# Redesigning a nanobody against a Myb-like domain-containing protein

The target was a Myb-like domain-containing protein from rosids, or possibly one domain of it.

Target sequence: MARGRSMRAPRMRWTSSLHAQFVHAVELLGGHERATPKSVLELMDVKDLTLAHVKSHLQMFRAHKTTEKPAASPGN

Starting nanobody, numbered sequentially along the chain: QVQLQESGGGLVQPGGSLRLSCAASGSSISGSIVGWYRQAPGKQREPVAISTPGGKTGYAEPVKGRFTISRDNAQNKVYLQMNSLKPEDTAVYYCWLHRIERDEYSWGQGTQVTVSS

Predicted structure:
Amino acid sequence: MARGRSMRAPRMRWTSSLHAQFVHAVELLGGHERATPKSVLELMDVKDLTLAHVKSHLQMFRAHKTTEKPAASPGN
Amino acid sequence: QVQLQESGGGLVQPGGSLRLSCAASGSSISGSIVGWYRQAPGKQREPVAISTPGGKTGYAEPVKGRFTISRDNAQNKVYLQMNSLKPEDTAVYYCWLHRIERDEYSWGQGTQVTVSS
């Protein structure tokens, strides 16, 4: 039986290092529009990382990309 | 300020092998993600392989099983062993590095690989 908090699977903590690995995997697969959660998961090969973790993160990453480049970014 | 210098490119017959090297200077590659991109004539640049500080490696589908990336943190070098080369592998190959904590990217000037009879 799972022993997660409230009987749920552990949440994935997306550290800066883990996120960087994700970004490079996405780029390796042809960018966020071409990469699929399954292909990213397989390529990253991180212990305890699941398809659901990657799917959620990829959805957030894609959403961020489509809203990125508002005038709020001064060049950084 | 990381400078990258690729070497090892050349002309090779289909089925042959090449080993690319990338010497880094200006900072240690320890703690950085390193990798290789390539660009064929008339095509957009595409990633080939990555090596993470934690020892993971990843490969683009067209090169899986044929290419092997490795790194030598002590000598500050990155390598790409390319076996079973095909004409579609013809491209300029670029070494790159991402310093994670500084979110900085560095790129080499590229080395030409040509696979032809």

All structures and binding effects described here were predicted by computation, and none was measured experimentally.

## Step 1: Ile100Val and Tyr105Trp

Two swaps in the nanobody's CDR3, Ile100Val and Tyr105Trp, gave a variant that ranked lower than the starting design, which remained the incumbent. Ile100 had packed against the target's Ala20, and Tyr105 against its His24. Valine shortened one side chain while tryptophan enlarged the other, so either could have spoiled the fit. The variant could not be placed reliably on the target, leaving its contacts unknown.

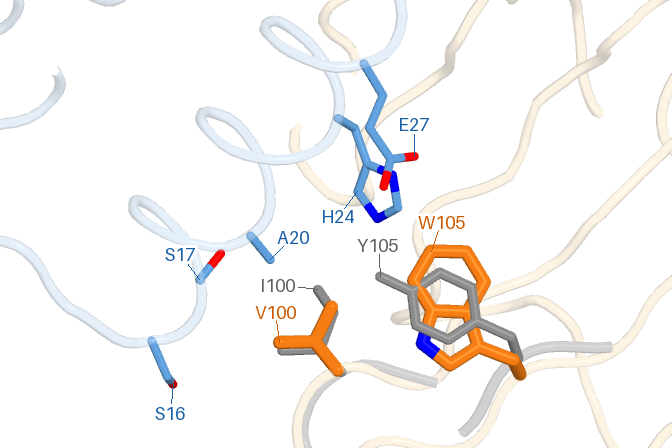
Tyr105Trp and Ile100Val are overlaid on the earlier pose, with old side chains gray, new ones orange, and target residues, including Ala20 and His24, blue. These views use one predicted model apiece and draw its polar contacts as dashes; the text goes by what most predictions agree on, which may be fewer bonds.

## Step 2: Ile33Tyr, Lys56Pro, Gly58Asn and Tyr105Glu

Combining Ile33Tyr, Lys56Pro, Gly58Asn and Tyr105Glu also lowered the ranking. Ile33, in CDR1, had rested against the target's helical Ala20, Gln21 and His24, where tyrosine may have been too bulky. Lys56, in CDR2, had hydrogen-bonded to the backbone of the target's Asp45, and proline has no donor to offer. With no dependable model of the complex, the four effects could not be separated.

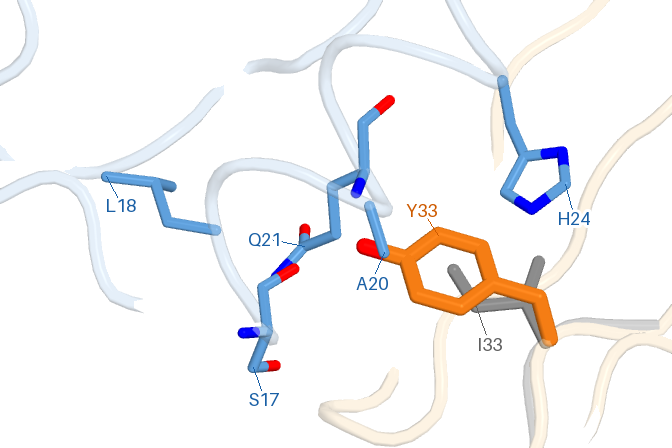
Ile33Tyr is overlaid on the earlier pose beside the target's Ala20, Gln21 and His24.

## Step 3: Lys56Asn

The single swap Lys56Asn ranked higher and became the incumbent. Like lysine, asparagine packed against the target's Asp45 and hydrogen-bonded to its backbone, but it also bonded to the backbone of neighbouring Met44. Loops often leave backbone groups free, and a short amide can pair with them while giving up less flexibility than lysine. This probably accounted for the gain.

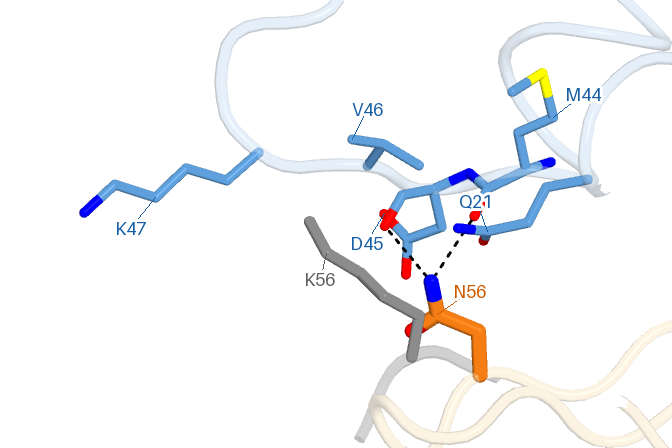
Lys56Asn is shown with the target's Met44, Asp45 and Val46.

## Step 4: Gly54Arg

With Gly54Arg in CDR2, the design ranked lower than the Asn56 incumbent. Glycine had made no consistent contact with the target, and the arginine variant had no trustworthy pose, so the contacts did not explain the decline.

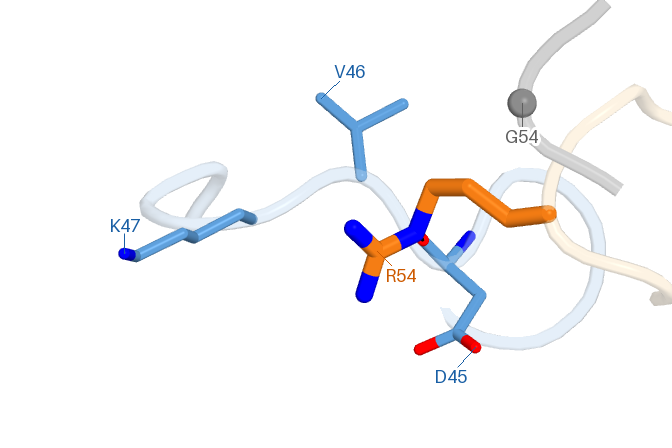
Gly54Arg appears with the target's Asp45, Val46 and Lys47.

## Step 5: Tyr105Ala

Tyr105Ala ranked far lower. Alanine removed the ring that had lain against the target's His24, and the nanobody's placement became uncertain. Because this swap came alone, it showed that the incumbent depended on the tyrosine side chain, plausibly for covering the histidine.

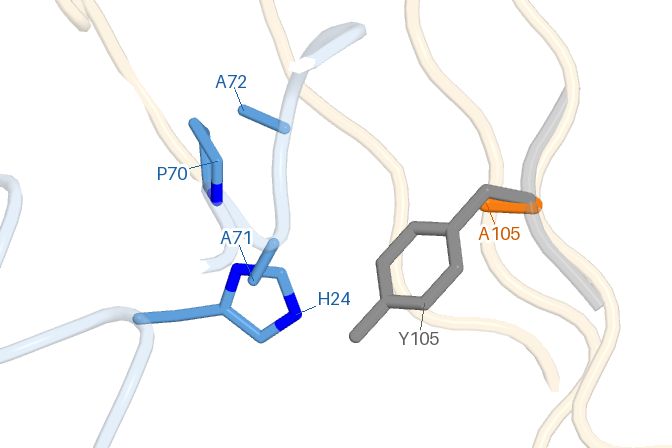
Tyr105Ala is superimposed on the earlier pose near the target's His24 and Pro70.

## Step 6: Ile33Asp, Asn56Tyr, Gly58Ile and Tyr105Trp

A much lower ranking followed Ile33Asp, Asn56Tyr, Gly58Ile and Tyr105Trp. Aspartate put a charge where Ile33 had packed against the target helix, and tyrosine replaced the amide that had bonded to the target loop. Positions 58 and 105 both gained bulk. Any of these could have been costly, and no reliable complex emerged to distinguish them.

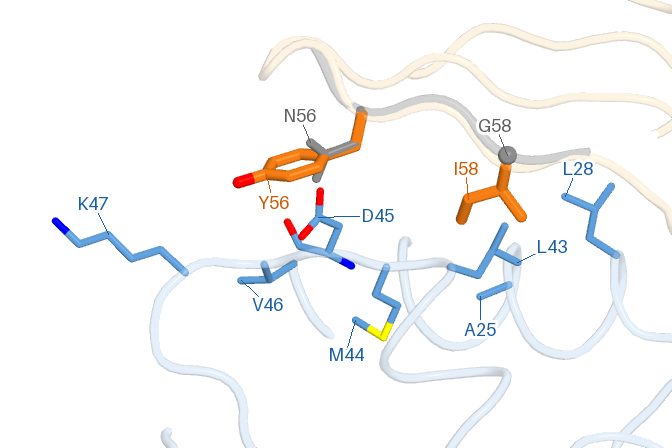
Asn56Tyr and Gly58Ile are laid onto the earlier pose with the target's Leu28, Leu43 and Asp45.

## Step 7: Ile50Thr and Asp103Asn

The pair Ile50Thr and Asp103Asn ranked far lower as well. Ile50, in CDR2, had packed against the target's His24 and Leu28, whereas Asp103, in CDR3, had no lasting partner. Lost nonpolar surface at position 50 was therefore the likelier cause, although neither swap was isolated here and the new pose was uncertain.

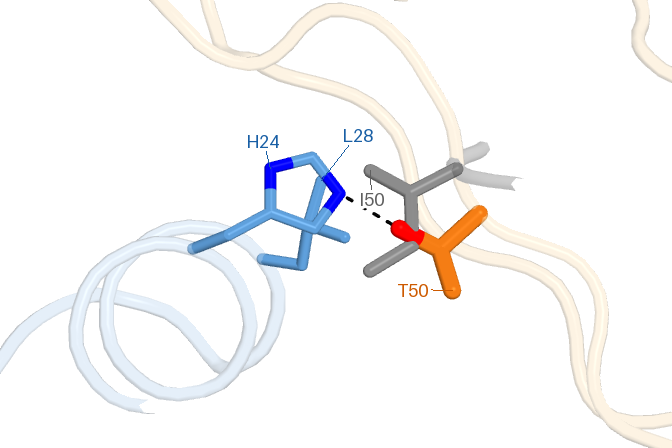
Ile50Thr is shown beside the target's His24 and Leu28.

## Step 8: Tyr59Gln

Tyr59Gln left the ranking essentially unchanged and was not carried forward. This CDR2 tyrosine had only grazed the target's Leu28 and Leu43, and glutamine still brushed Leu28. The aromatic ring apparently contributed little at this edge of the interface.

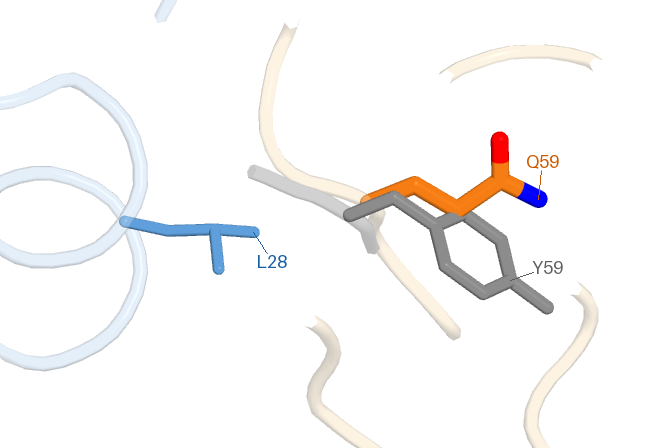
Tyr59Gln is shown next to the target's Leu28.

## Step 9: Thr57Leu and Tyr105Val

Together, Thr57Leu and Tyr105Val ranked lower. Thr57, in CDR2, had scarcely reached the target's Leu43, so it had little contact to lose. Valine was probably a poor substitute for the flat tyrosine ring against the target's His24, but without a credible pose a cost from Leu57 could not be excluded.

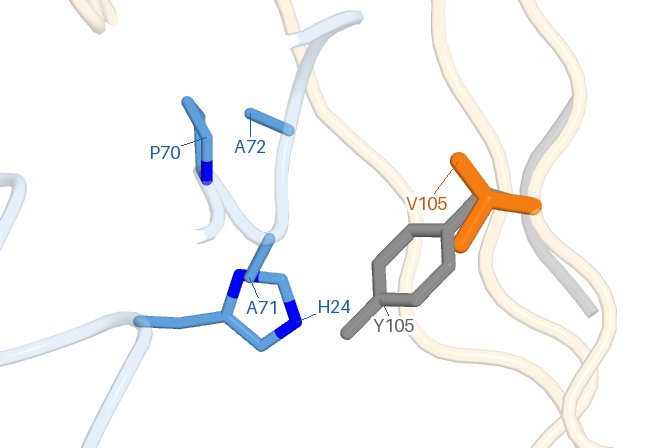
Tyr105Val is overlaid on the earlier pose near the target's His24 and Pro70.

## Step 10: Ile100Arg and Tyr105Phe

The variant carrying Ile100Arg and Tyr105Phe came out lower than the incumbent. Ile100, which by then packed against the target's Ser17, gave way to a long, charged side chain. Phenylalanine kept the ring that had met the target's His24 but dropped the hydroxyl. The complex was poorly defined, and either change might have been responsible.

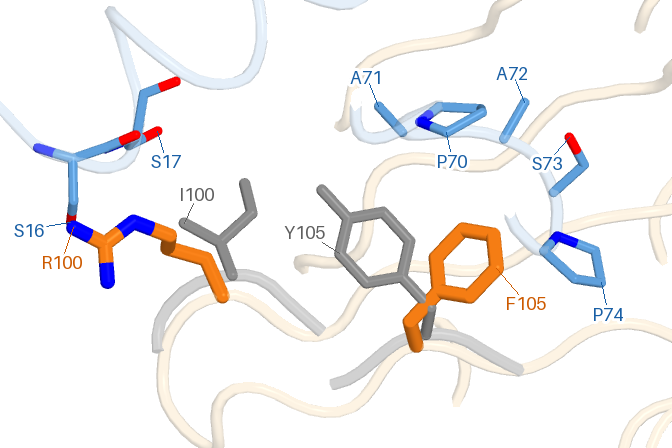
Ile100Arg and Tyr105Phe are laid onto the earlier pose with the target's Ser16, Ser17 and Pro70 to Pro74.

## Step 11: Gly58Ser and Tyr59Glu

The adjacent swaps Gly58Ser and Tyr59Glu sent the ranking far lower. Both original residues had made only glancing contact with the target's Leu28 and Leu43, and the variant could not be positioned with confidence. Such light contacts did not explain so large a fall. Position 58 may have needed glycine's small size or backbone freedom, or glutamate's charge may have been unwelcome beside two leucines, where neutral glutamine had been tolerated.

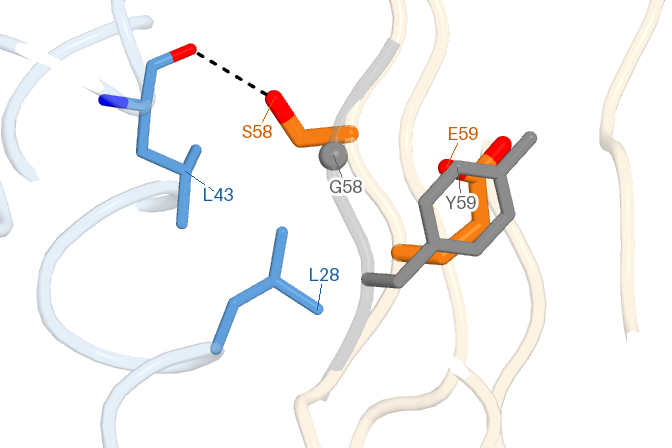
Gly58Ser and Tyr59Glu appear with the target's Leu28 and Leu43.

## Step 12: Tyr105Glu

On its own, Tyr105Glu ranked lower. A flexible, acidic side chain replaced the ring that had packed against the target's His24, and no convincing pose remained. As with alanine, the likely difficulty was that a partner of the histidine had been removed with nothing else changed to compensate.

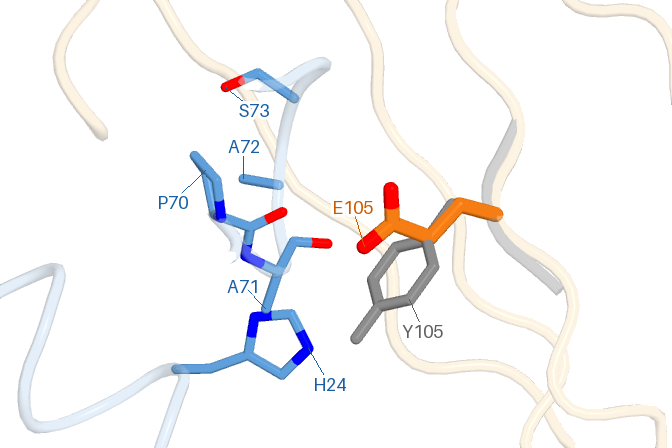
Tyr105Glu is superimposed on the earlier pose near the target's His24 and Pro70.

## Step 13: Gly54Arg, Asn56Lys, Ile100Leu and Asp103Asn

Gly54Arg, Asn56Lys, Ile100Leu and Asp103Asn together ranked higher, and all four entered the incumbent. Arg54 formed a salt bridge with the target's Asp45, while Lys56 kept the packing against that residue but lost asparagine's backbone hydrogen bonds. In CDR3, position 100 moved its packing from the target's Ser17 to Gln21, and Asn103 gained a hydrogen bond to the target's Ser16.

The pose also shifted. Ile50 exchanged the target's His24 for Leu43, and Ile33 left the target's Ala20. Since Gly54Arg had ranked lower alone, its value seemed to depend on the accompanying swaps or the new orientation.

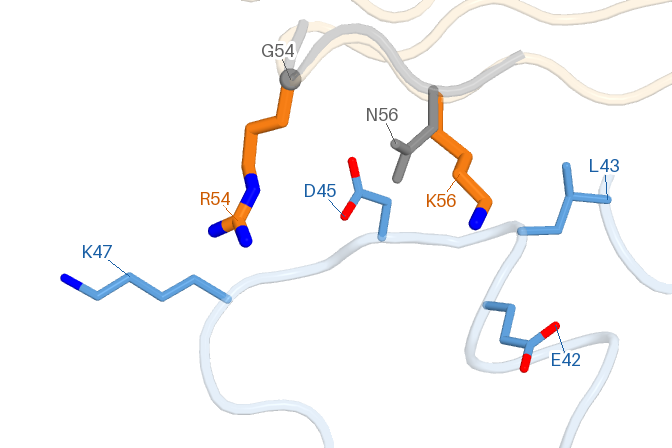
Asn56Lys and Gly54Arg are shown near the target's Glu42, Leu43 and Asp45, with the old binder laid onto the new pose.

## Step 14: Ile50Thr

Applied alone to the new incumbent, Ile50Thr ranked far lower. Isoleucine had packed against the target's Leu28 and Leu43, a natural hydrophobic match. Threonine is similarly branched but smaller and polar. The variant had no well-defined pose, but in these surroundings it may have lost packing without finding a partner for its hydroxyl.

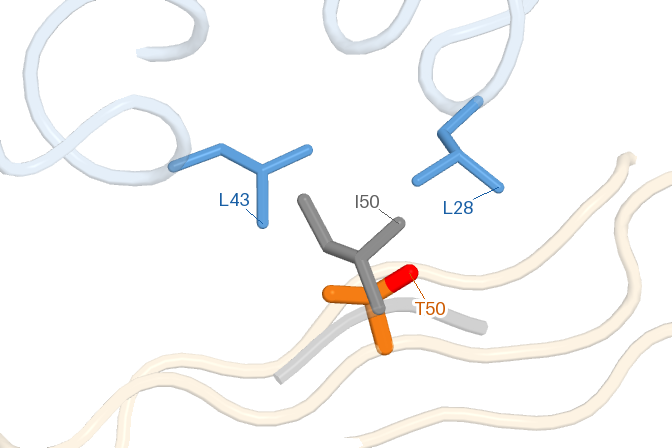
Ile50Thr is shown with the target's Leu28 and Leu43.

## Step 15: Arg54Lys, Gly58Leu, Tyr59Thr and Leu100Gly

The design ranked much lower with Arg54Lys, Gly58Leu, Tyr59Thr and Leu100Gly. Lysine preserved the charge that had paired with the target's Asp45, though not arginine's geometry. Glycine deleted the side chain that had met the target's Gln21, and Leu58 added bulk near the target's Leu28 and Leu43. The placement was too uncertain to show which mattered most.

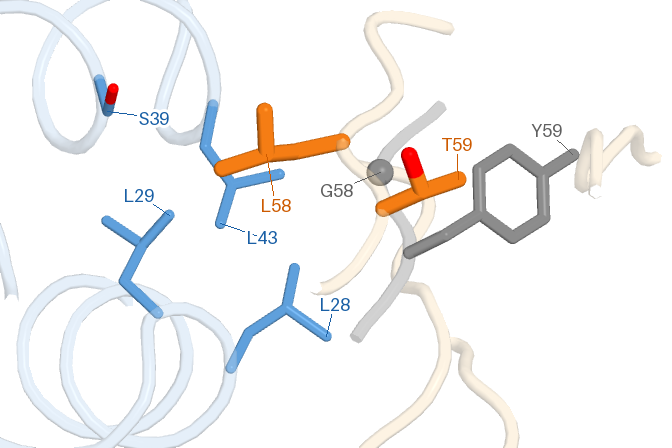
Gly58Leu and Tyr59Thr appear beside the target's Leu28, Leu29 and Leu43.

## Step 16: Arg54Gly, His98Tyr, Asn103Asp and Glu104Thr

Arg54Gly, His98Tyr, Asn103Asp and Glu104Thr likewise ranked far lower. Two swaps were reversions, removing the arginine paired with the target's Asp45 and the amide bonded to its Ser16. In CDR3, His98 had only skimmed the target's Ser17 and Ala20, and Glu104 had no regular contact. Weakening both ends of the interface was a plausible cause, though no reliable pose confirmed it.

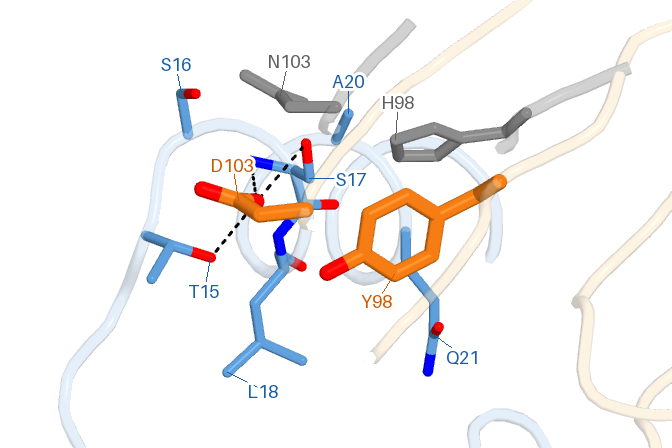
His98Tyr and Asn103Asp are shown with the target's Ser16, Ser17 and Ala20.

## Step 17: Thr52Val and Lys56Arg

Two CDR2 swaps, Thr52Val and Lys56Arg, ranked higher and were kept. Where lysine had packed only against the target's Asp45, arginine also lay along Glu42 and Leu43 and hydrogen-bonded to the Glu42 backbone. Position 52 extended its light contact from the target's Leu43 to Met44 and Asp45, and Arg54 gained packing against that aspartate. Arginine's reach and multiple donors probably suited the end of this target helix, although valine may have shared the credit.

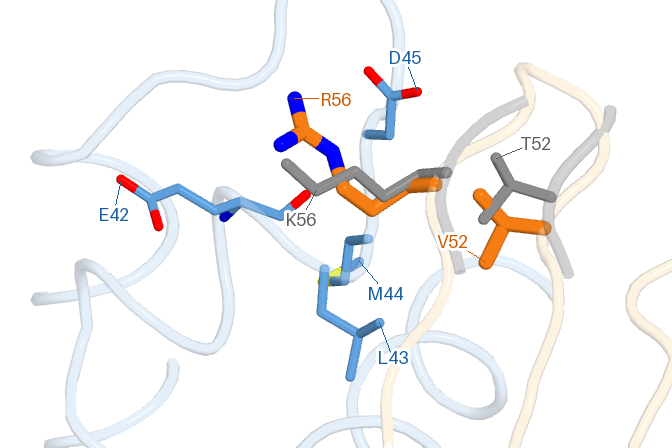
Lys56Arg and Thr52Val appear with the target's Glu42, Leu43, Met44 and Asp45.

## Step 18: Ile33Thr, Ile50Thr, His98Leu and Tyr105Glu

The combination of Ile33Thr, Ile50Thr, His98Leu and Tyr105Glu ranked higher and became the incumbent. In the preceding design, His98 and Tyr105 had each packed against and hydrogen-bonded to the target's His24. Leu98 instead lay against the target's Ser17, Ala20 and Gln21, while Glu105 merely brushed Ala20.

The target's His24 found other partners, as Thr50 and the framework residue Tyr37 each gained packing and a hydrogen bond with it. Thr50 also retained contact with the target's Leu28 and Leu43, and Thr33 added a hydrogen bond to its packing on the target's Gln21. Among the costs, Arg54 and Leu100 lost hydrogen bonds involving backbone groups, and Arg56 left the target's Asp45.

Ile50Thr and Tyr105Glu had each ranked lower alone. A reasonable inference was that replacing the CDR3 partners of the target's His24 freed it to satisfy the Thr50 hydroxyl. The gain belonged to the four swaps as a set.

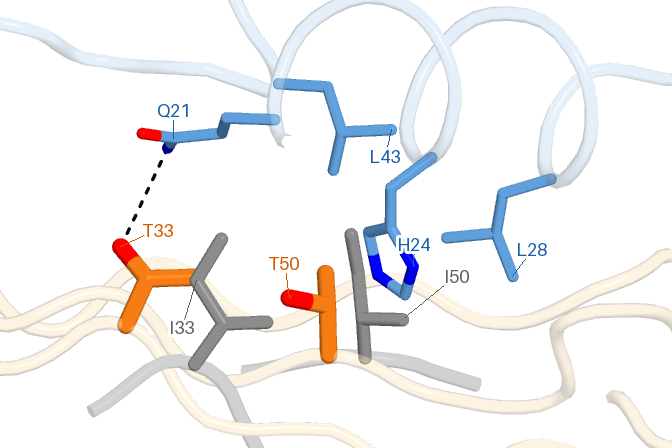
Ile50Thr and Ile33Thr are shown with the target's Gln21, His24, Leu28 and Leu43.

## Step 19: Leu100Ser and Glu105Phe

With Leu100Ser and Glu105Phe, the design ranked far lower. Leu100 had come to sit against the target's Ser17, Leu18 and Val46, a partly hydrophobic patch that serine would cover poorly. Phenylalanine restored a ring at position 105, where the rearranged interface may no longer have had a use for one. No dependable pose separated these effects.

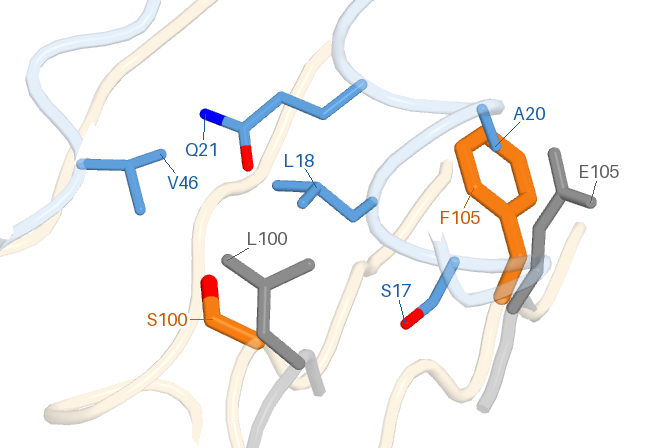
Leu100Ser and Glu105Phe are overlaid on the earlier pose with the target's Ser17, Leu18, Ala20 and Val46.

## The resulting design

The best design was the incumbent from step 18, which ranked far higher than the starting nanobody and had a confidently predicted interface. It carried Ile33Thr, Ile50Thr, Thr52Val, Gly54Arg, Lys56Arg, His98Leu, Ile100Leu, Asp103Asn and Tyr105Glu.

Final sequence: QVQLQESGGGLVQPGGSLRLSCAASGSSISGSTVGWYRQAPGKQREPVATSVPRGRTGYAEPVKGRFTISRDNAQNKVYLQMNSLKPEDTAVYYCWLLRLERNEESWGQGTQVTVSS

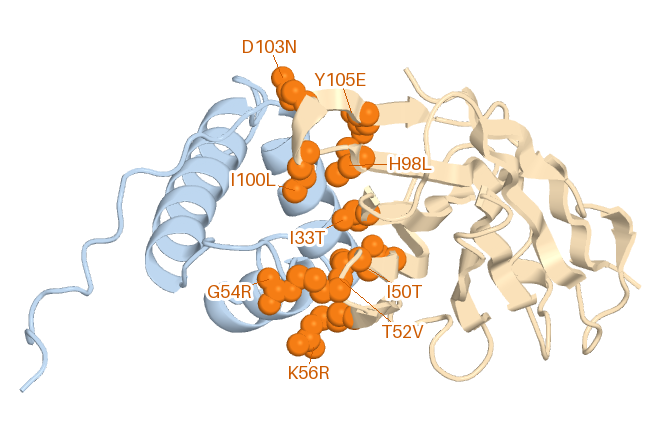
The whole final complex is shown with the target pale blue, the binder pale orange, and side chains that differ from the start as orange spheres.

## What the target wanted from a binder

The predictions favored surrounding the target's His24 with both packing and hydrogen bonds. The nanobody's Tyr37 and Thr50 supplied both, supported by packing from Pro47 and Trp96. Along the same target helix, they favored a small hydroxyl side chain at binder position 33 for the target's Gln21, leucines at 98 and 100 for nonpolar cover, and an amide at 103 for the target's Ser16 and Ser17. Against the target's Glu42 to Asp45, they favored valine at 52 with arginines at 54 and 56, one pairing with Asp45 and the other with the Glu42 backbone.

The predictions disfavored removing Tyr105 or making position 50 polar without rebuilding the other contacts around the target's His24. Every variant that replaced Gly58, or cut Leu100 down to glycine or serine, also ranked lower, although those swaps never came alone. Polar side chains at the centre of the interface were favored when their neighbours gave them a hydrogen-bond partner and preserved the packing around them.